# Reading a minibinder interface on UPF0102 protein A3F13_00320

The starting design is a helical, 91-residue minibinder that sits across a helix and neighbouring strands of its target, the bacterial UPF0102 protein A3F13_00320. All structures here are predicted, and the changes in binding are a model's assessment of them, not measurements.

Target sequence: MSVDLEKNTVVIGNLAEEDACQFLKKQGLIFVEKNFTVYDQNGKKNGEIDLIMRDGDYHVFIEVKTRSNPNYGNSLEMISKQKIARIIRTATRFLQHGDLLDNTYCRFDVIGISQSLEKPNTQTITWIKDAFQVQY

Starting binder: SLENLSNEELLEKAEEALDKLDFKEYAALMKQHMKQTGSKGAAKFFIFVQVFGIVLEEDEEIRKRIEDGSFKSLEEMFAAIIKATDEILAQ

Here is the predicted structure of the unmutated complex.
């Protein structure tokens, strides 16, 4: 019986998003927004993007996954019709608020974070850069 | 008929199409938006990602290969989906 409760739920999610942000800053990306959320006309959540950053002329929309399997197969499990619609809706609303919709390039990245087996207090970060590879 | 809509109306209808998961309608509306604004960046990304999602869920050959694991790498799988997406967008 293990007590992994302190690594559970919301606390783990918030730490993972901060760790992803710091990792990407070291890669040269500039922080823009965290947990940007859109709501429908009834006030219900209608989409969320974990992290938004800039890389040159690109706005980078980032999904942060914890305890995910570290391999490329998991990228396709994230790609559902509903998930794609939520990503597009949320990204569109974000760009409209900044009057950027017609003036930016975009890409979608995934950061996977898992606990290191060799150093229990450290995390292993996997970066799937530009998952859709849109040509401009 | 789409050519008679303002840019704001196009975006409103595109969001409605997303709410219904009507990806074909969404792509048509956003293509018209690109025409009217000259935009190439974000709209191109959204159209591509939308059609990529259609291919992933509706292309029978790609779905079969994903399910039976016959793609030899993730890179090959993405290349196949991207190729099919480009073919649809070229129409």
């Amino acid at each position: 019986m293990s007590v992994d409760l302190e690594k559970n739920t919301v606390v783990i999610g918030n730490l993972a998003e901060e760790d992803a942000c710091q990792f990407l800053k070291k890669q040269g990306l500039i922080f823009v927004e965290k947990n940007f959320t859109v709501y429908d006309q009834n006030g219900k959540k209608n989409g969320e993007i974990d992290l938004i950053m800039r890389d040159g002329d690109y706005h980078v929309f980032i999904e942060v996954k914890t305890r995910s399997n570290p391999n490329y197969g998991n990228s396709l499990e994230m790609i559902s019709k509903q998930k794609i619609a939520r990503i597009i809706r949320t990204a569109t609303r974000f760009l409209q608020h900044g009057d950027l919709l017609d003036n930016t390039y975009c890409r979608f990245d995934v950061i996977g974070i898992s606990q290191s087996l060799e150093k229990p207090n450290t995390q292993t970060i996997t970066w799937i850069k530009d998952a859709f590879q849109v040509q401009y | 008929s789409l050519e008679n809509l303002s840019n704001e109306e196009l975006l409103e209808k595109a969001e409605e199409a997303l709410d219904k998961l009507d990806f074909k309608e969404y792509a048509a509306l956003m293509k018209q938006h690109m025409k009217q604004t000259g935009s190439k960046g974000a709209a191109k990304f959204f159209i591509f990602v939308q059609v990529f999602g259609i291919v992933l869920e509706e292309d029978e050959e790609i779905r079969k290969r994903i399910e039976d694991g016959s793609f030899k790498s993730l890179e090959e799988m993405f290349a196949a989906i991207i190729k099919a997406t480009d073919e649809i967008l070229a129409q």

Binder helix 3 runs through the middle of the interface, with F45 on the target's strands and F46 on the target helix around I88. Binder helices 1 and 2 flank that same helix, while helix 5 meets the target's C-terminal loop. Each mutant alters the binder and is compared with the baseline, meaning the best design so far.

## The target helix and C-terminal loop

Y26→W weakens predicted binding. Both rings reach from binder helix 2 to target I88, but with tryptophan, binder L21 loses target K81. The larger ring may disturb the packing nearby.

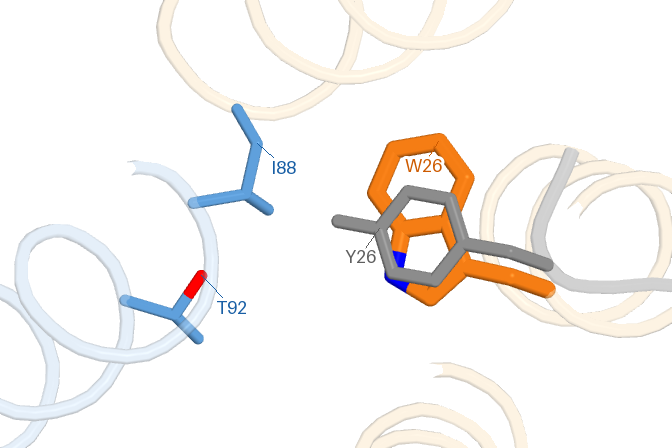
Y26→W beside target I88 and T92, with the old side chain gray, the new one orange and target residues blue. Only one of the repeated predictions is pictured each time, with dashes for its possible hydrogen bonds; the discussion ignores those that don't recur across predictions.

I82→Y, in helix 5, underperforms in silico. Tyrosine keeps isoleucine's contact with target Q133 and adds hydrogen bonds to the backbone of target D130 and A131, so the contacts do not explain the decline.

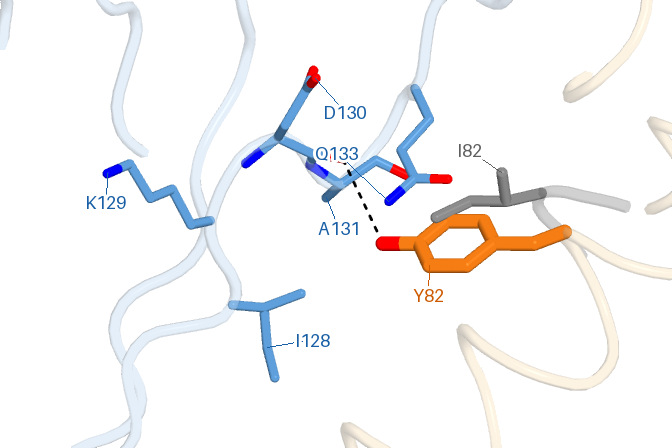
I82→Y near target D130, A131 and Q133, with the old binder overlaid on the new pose.

With Y26→F, predicted affinity decreases. The ring still meets target I88, but binder F46 loses target L95. Since tryptophan also falls short, this site may prefer tyrosine's particular combination of size and hydroxyl group.

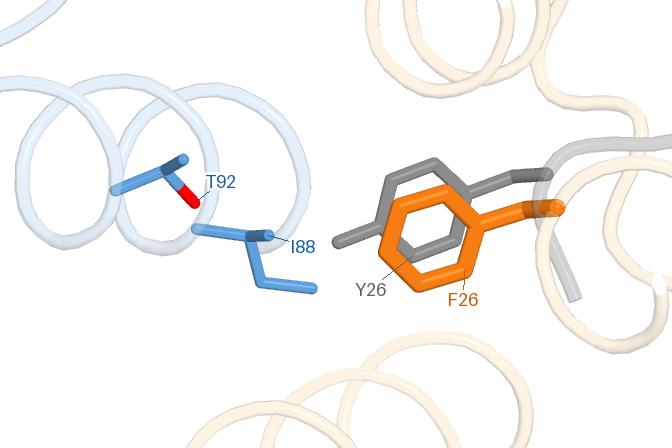
Y26→F beside target I88 and T92.

F23→E is predicted to diminish binding sharply. The helix 2 phenylalanine lies against target K81 and A85, whereas the mutant cannot be placed reliably on the target. A nearby lysine might seem to invite glutamate, but the site probably needs nonpolar packing.

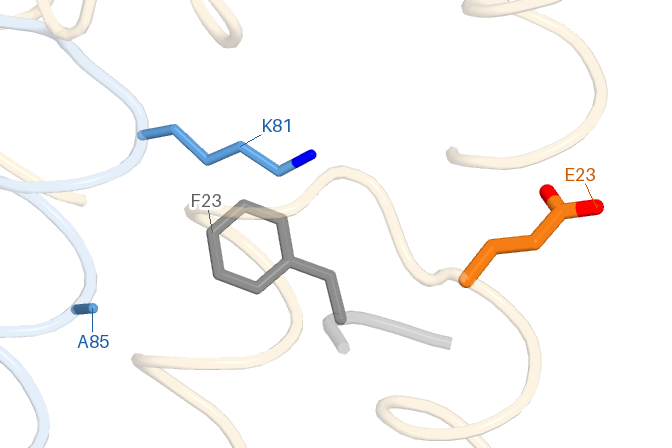
F23→E overlaid on the earlier pose, near target K81 and A85.

Together, F46→L and F78→M leave predicted binding about the same. In helix 3, leucine gives up the ring's contacts with target I88, A91, T92 and L95. In helix 5, methionine keeps target A131 and adds I128. The pose shifts, and gains may offset losses, but neither substitution is kept.

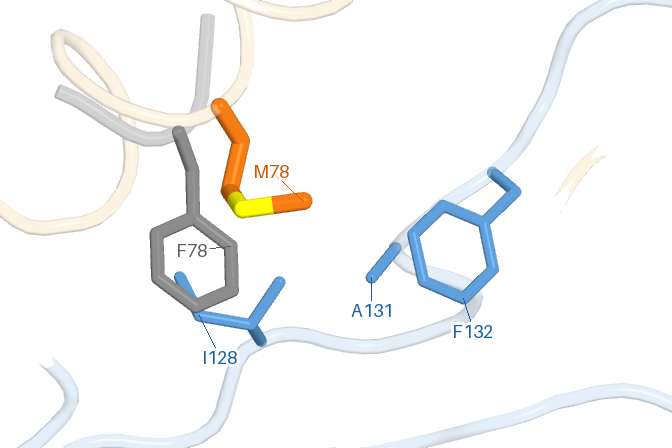
F78→M near target I128, A131 and F132, with the old binder overlaid on the new pose.

The mutant with F48→R and I82→N outperforms the baseline in silico. Arginine, in helix 3, preserves packing against target F132 and V134 and adds a hydrogen bond to the F132 backbone. Asparagine stays against target Q133 and bonds to the backbone of target A131. Pairing the loop's exposed backbone plausibly helps, though the two effects cannot be separated here. Both substitutions carry forward.

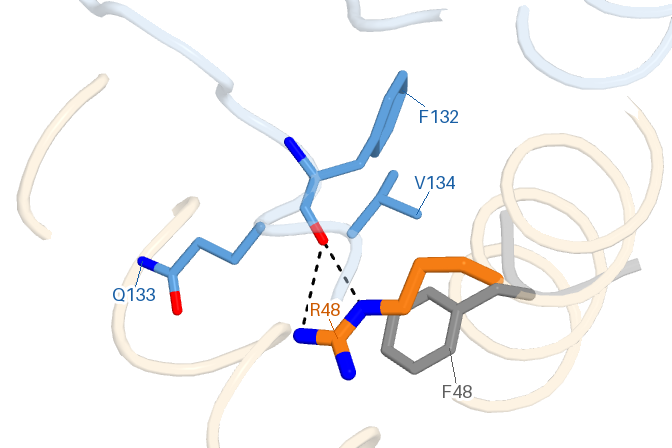
F48→R against target F132, Q133 and V134.

Predicted affinity decreases steeply with L18→E plus F46→Y. In helix 1, glutamate loses leucine's hold on target A85, I88 and R89, and the salt bridges from binder E15 and D19 disappear. Tyrosine trades target I88 and A91 for L101. Added polarity may be unwelcome on this surface, with either substitution potentially responsible.

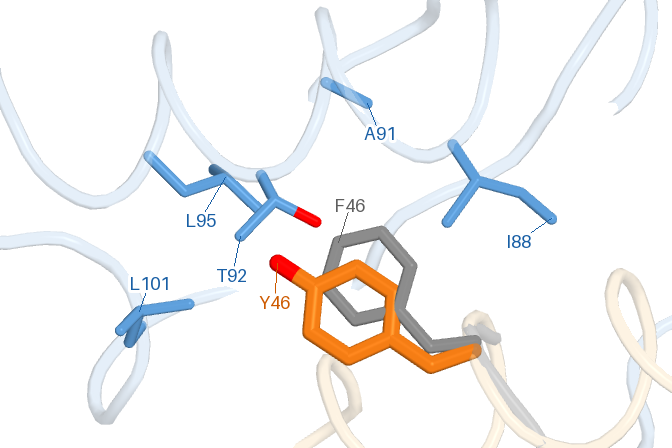
F46→Y among target I88, A91, T92, L95 and L101.

R48→L makes predicted binding much weaker. Leucine still touches target F132, Q133 and V134, but its side chain cannot donate a hydrogen bond to the F132 backbone. Although other contacts also rearrange, this suggests that arginine's polar tip matters.

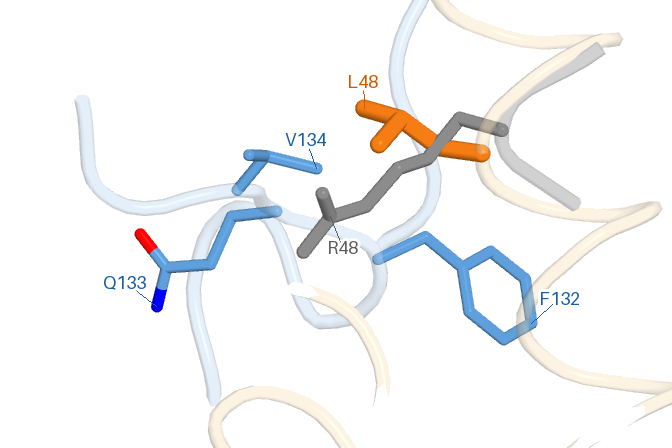
R48→L against target F132, Q133 and V134.

## The target's loops and adjoining hydrophobic surface

H33→Y is predicted to boost binding and joins the baseline. Histidine in helix 2 only grazes target D102, while tyrosine hydrogen-bonds to it and rests against target L101. Binder S39 also gains a bond to that aspartate. The longer side chain seems to close a gap at the rim.

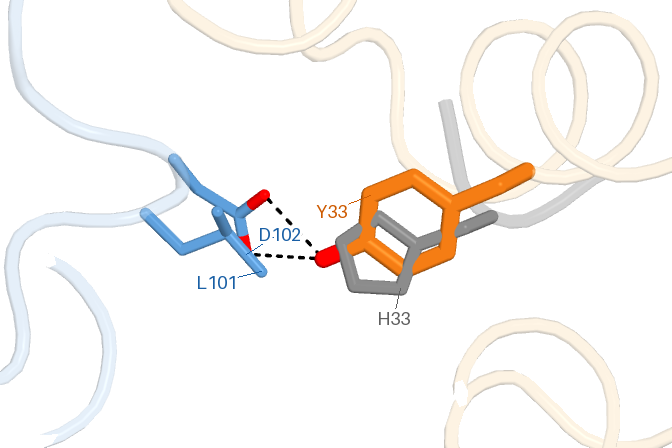
H33→Y beside target L101 and D102.

Combining L18→F with N82→V underperforms by a wide margin in silico. Phenylalanine retains target I88 and R89 but loses A85. Valine stays against target F132 and Q133 but forfeits the bond to the A131 backbone. Poor fit on helix 1, the missing bond, or both could account for this.

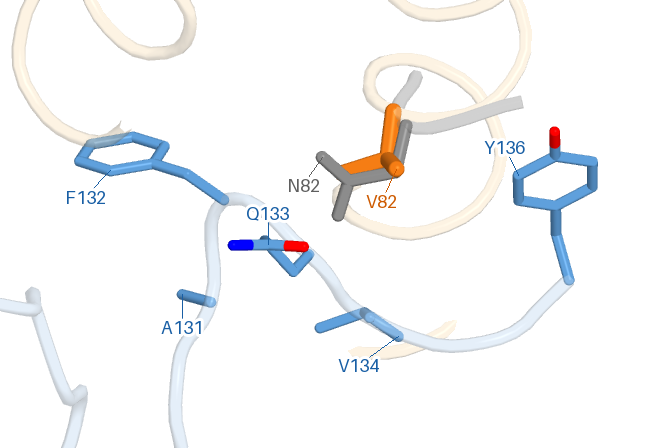
N82→V near target A131, F132 and Q133.

Predicted binding is weaker with K44→N. Both residues contact target Y136 from helix 3, so the contacts offer no clear cause. Lysine's longer carbon chain may cover the ring better.

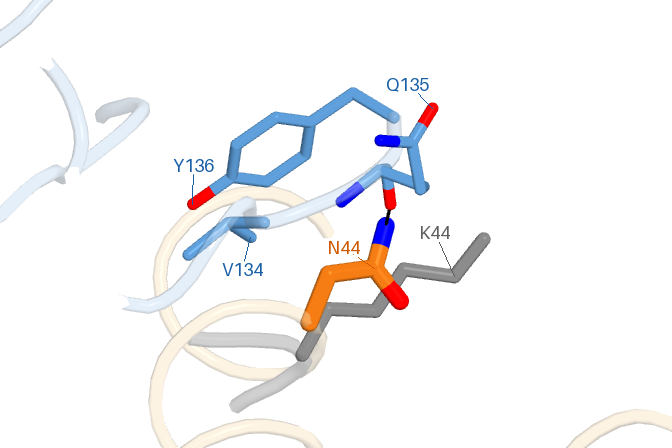
K44→N beside target V134, Q135 and Y136.

Y33→F paired with F52→H greatly decreases predicted affinity. In the baseline, binder Y33 engages target L101 and D102, and F52 in helix 3 covers target I79, I84 and F132. The mutant docks differently, with neither new residue holding a consistent contact. Removing a hydroxyl and making a hydrophobic site more polar are both plausible causes.

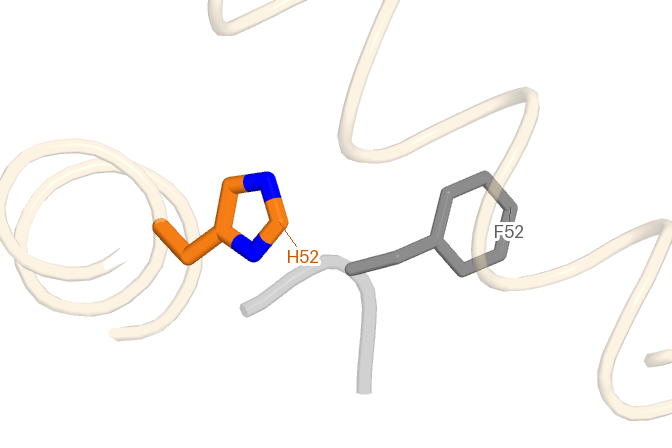
F52→H with the old binder overlaid on the new pose and no target residue close enough to draw.

L18→Y underperforms the baseline in silico. Where leucine fits against target A85, I88 and R89, tyrosine merely brushes I84, and binder D19 loses its salt bridge to target R89. In line with the glutamate and phenylalanine mutants, the site appears to suit a medium-sized aliphatic residue.

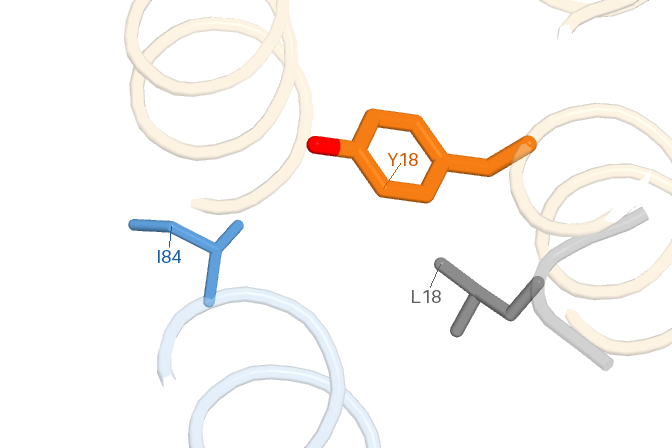
L18→Y near target I84, with the old binder overlaid on the new pose.

F52→P is predicted to diminish binding. Proline keeps target F132 but no longer reaches I79 or I84. It also lacks the backbone NH used in helical hydrogen bonding, so it may distort helix 3.

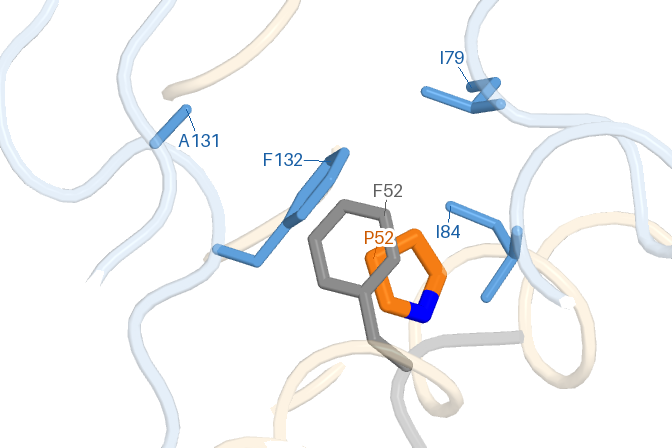
F52→P near target I79, I84 and F132.

## Along the target helix, from K81 to the L101 loop

E57→D leaves predicted affinity essentially unchanged. The shorter acid on helix 3 keeps contact with target K81 and forms a salt bridge with it. Surface ion pairs compete with water, which may be why this one adds little. Glutamate stays.

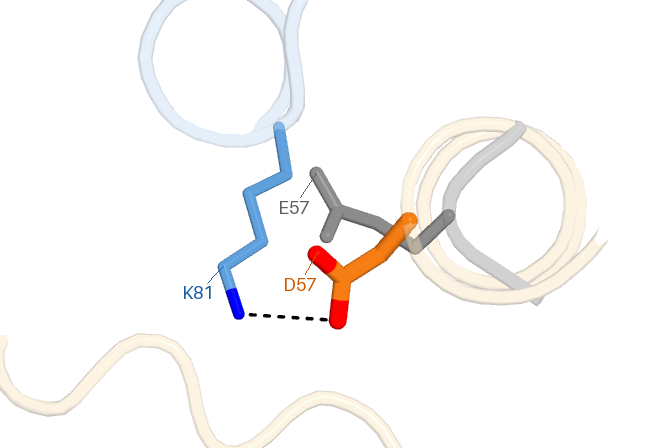
E57→D beside target K81.

With Q50→A, predicted binding is much stronger, and the substitution carries forward. Both residues only skim target I88 from helix 3, so direct contacts do not explain the gain. Binder L56 now reaches target I84, hinting that removing a larger polar side chain lets the helix settle more snugly.

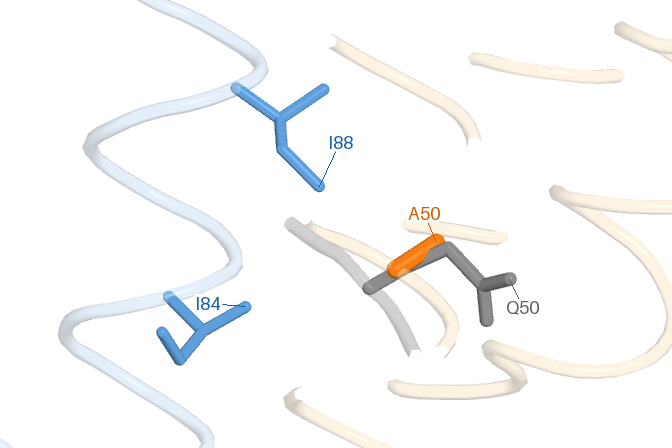
Q50→A near target I84 and I88.

E15→Y with E57→R performs on a par with the baseline in silico and is not kept. Tyrosine on helix 1 exchanges a salt bridge to target R93 for packing against T92 and a hydrogen bond to Q96. Arginine still touches target K81 despite their like charges. These positions may be tolerant, or the effects may cancel.

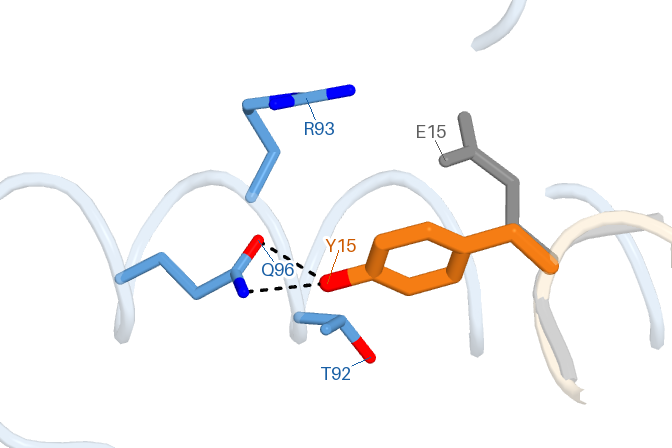
E15→Y near target T92, R93 and Q96.

Predicted affinity decreases when A42→F accompanies S73→Y. Phenylalanine on helix 3 keeps the backbone bond to target T104 and adds L95 and D102, but binder L11 loses target L101, possibly through crowding. In a binder loop, tyrosine just reaches target N71, where serine has no stable contact. Neither substitution can be singled out.

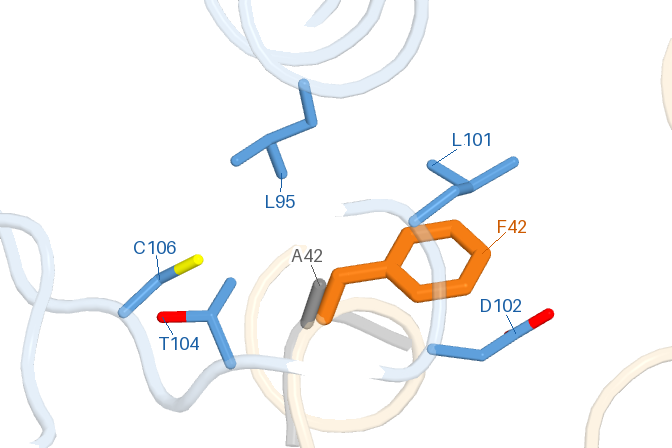
A42→F among target L95, L101, D102 and T104.

L11→M makes no appreciable difference to predicted binding, and leucine stays. Both side chains contact target L101 from helix 1, apparently supplying similar nonpolar surface.

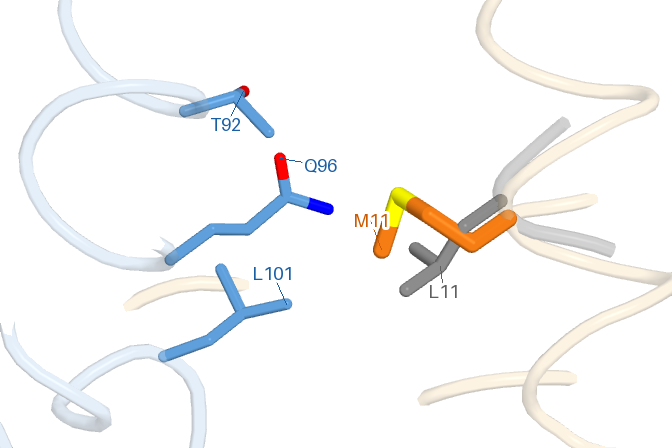
L11→M near target T92, Q96 and L101.

## The whole interface

The best design carries H33→Y, F48→R, Q50→A and I82→N. It far outperforms the starting design in silico, and its interface is modelled with confidence.

Final binder: SLENLSNEELLEKAEEALDKLDFKEYAALMKQYMKQTGSKGAAKFFIRVAVFGIVLEEDEEIRKRIEDGSFKSLEEMFAAINKATDEILAQ

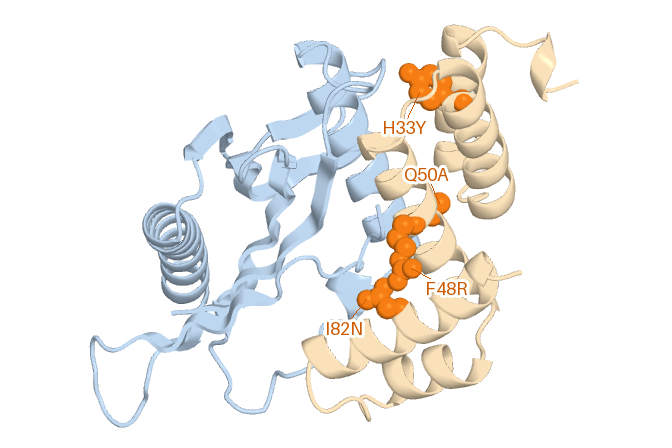
The final complex, with the target pale blue, the binder pale orange and side chains that differ from the start as orange spheres.

The predictions favor a hydrophobic centre. Binder L18, F23, Y26, F46, V49 and F52 cover the target helix around I84 and I88, while binder F45 lies on the strands and F78 spans target I79, V110 and F132. The mutants point to leucine at binder position 18, tyrosine at 26, phenylalanine at 23 and 52, and a small alanine at 50.

Around that centre, the predictions favor well-placed hydrogen bonds: binder Y33 to target D102, and binder R48 and N82 to the backbone of the target's C-terminal loop. Binder K44 is preferred over asparagine, while positions 11 and 57, and perhaps 15, allow some variation. The changes to avoid are acids in the hydrophobic patch, bulky rings at 18 or 82, proline at 52, and a purely aliphatic residue such as leucine at 48.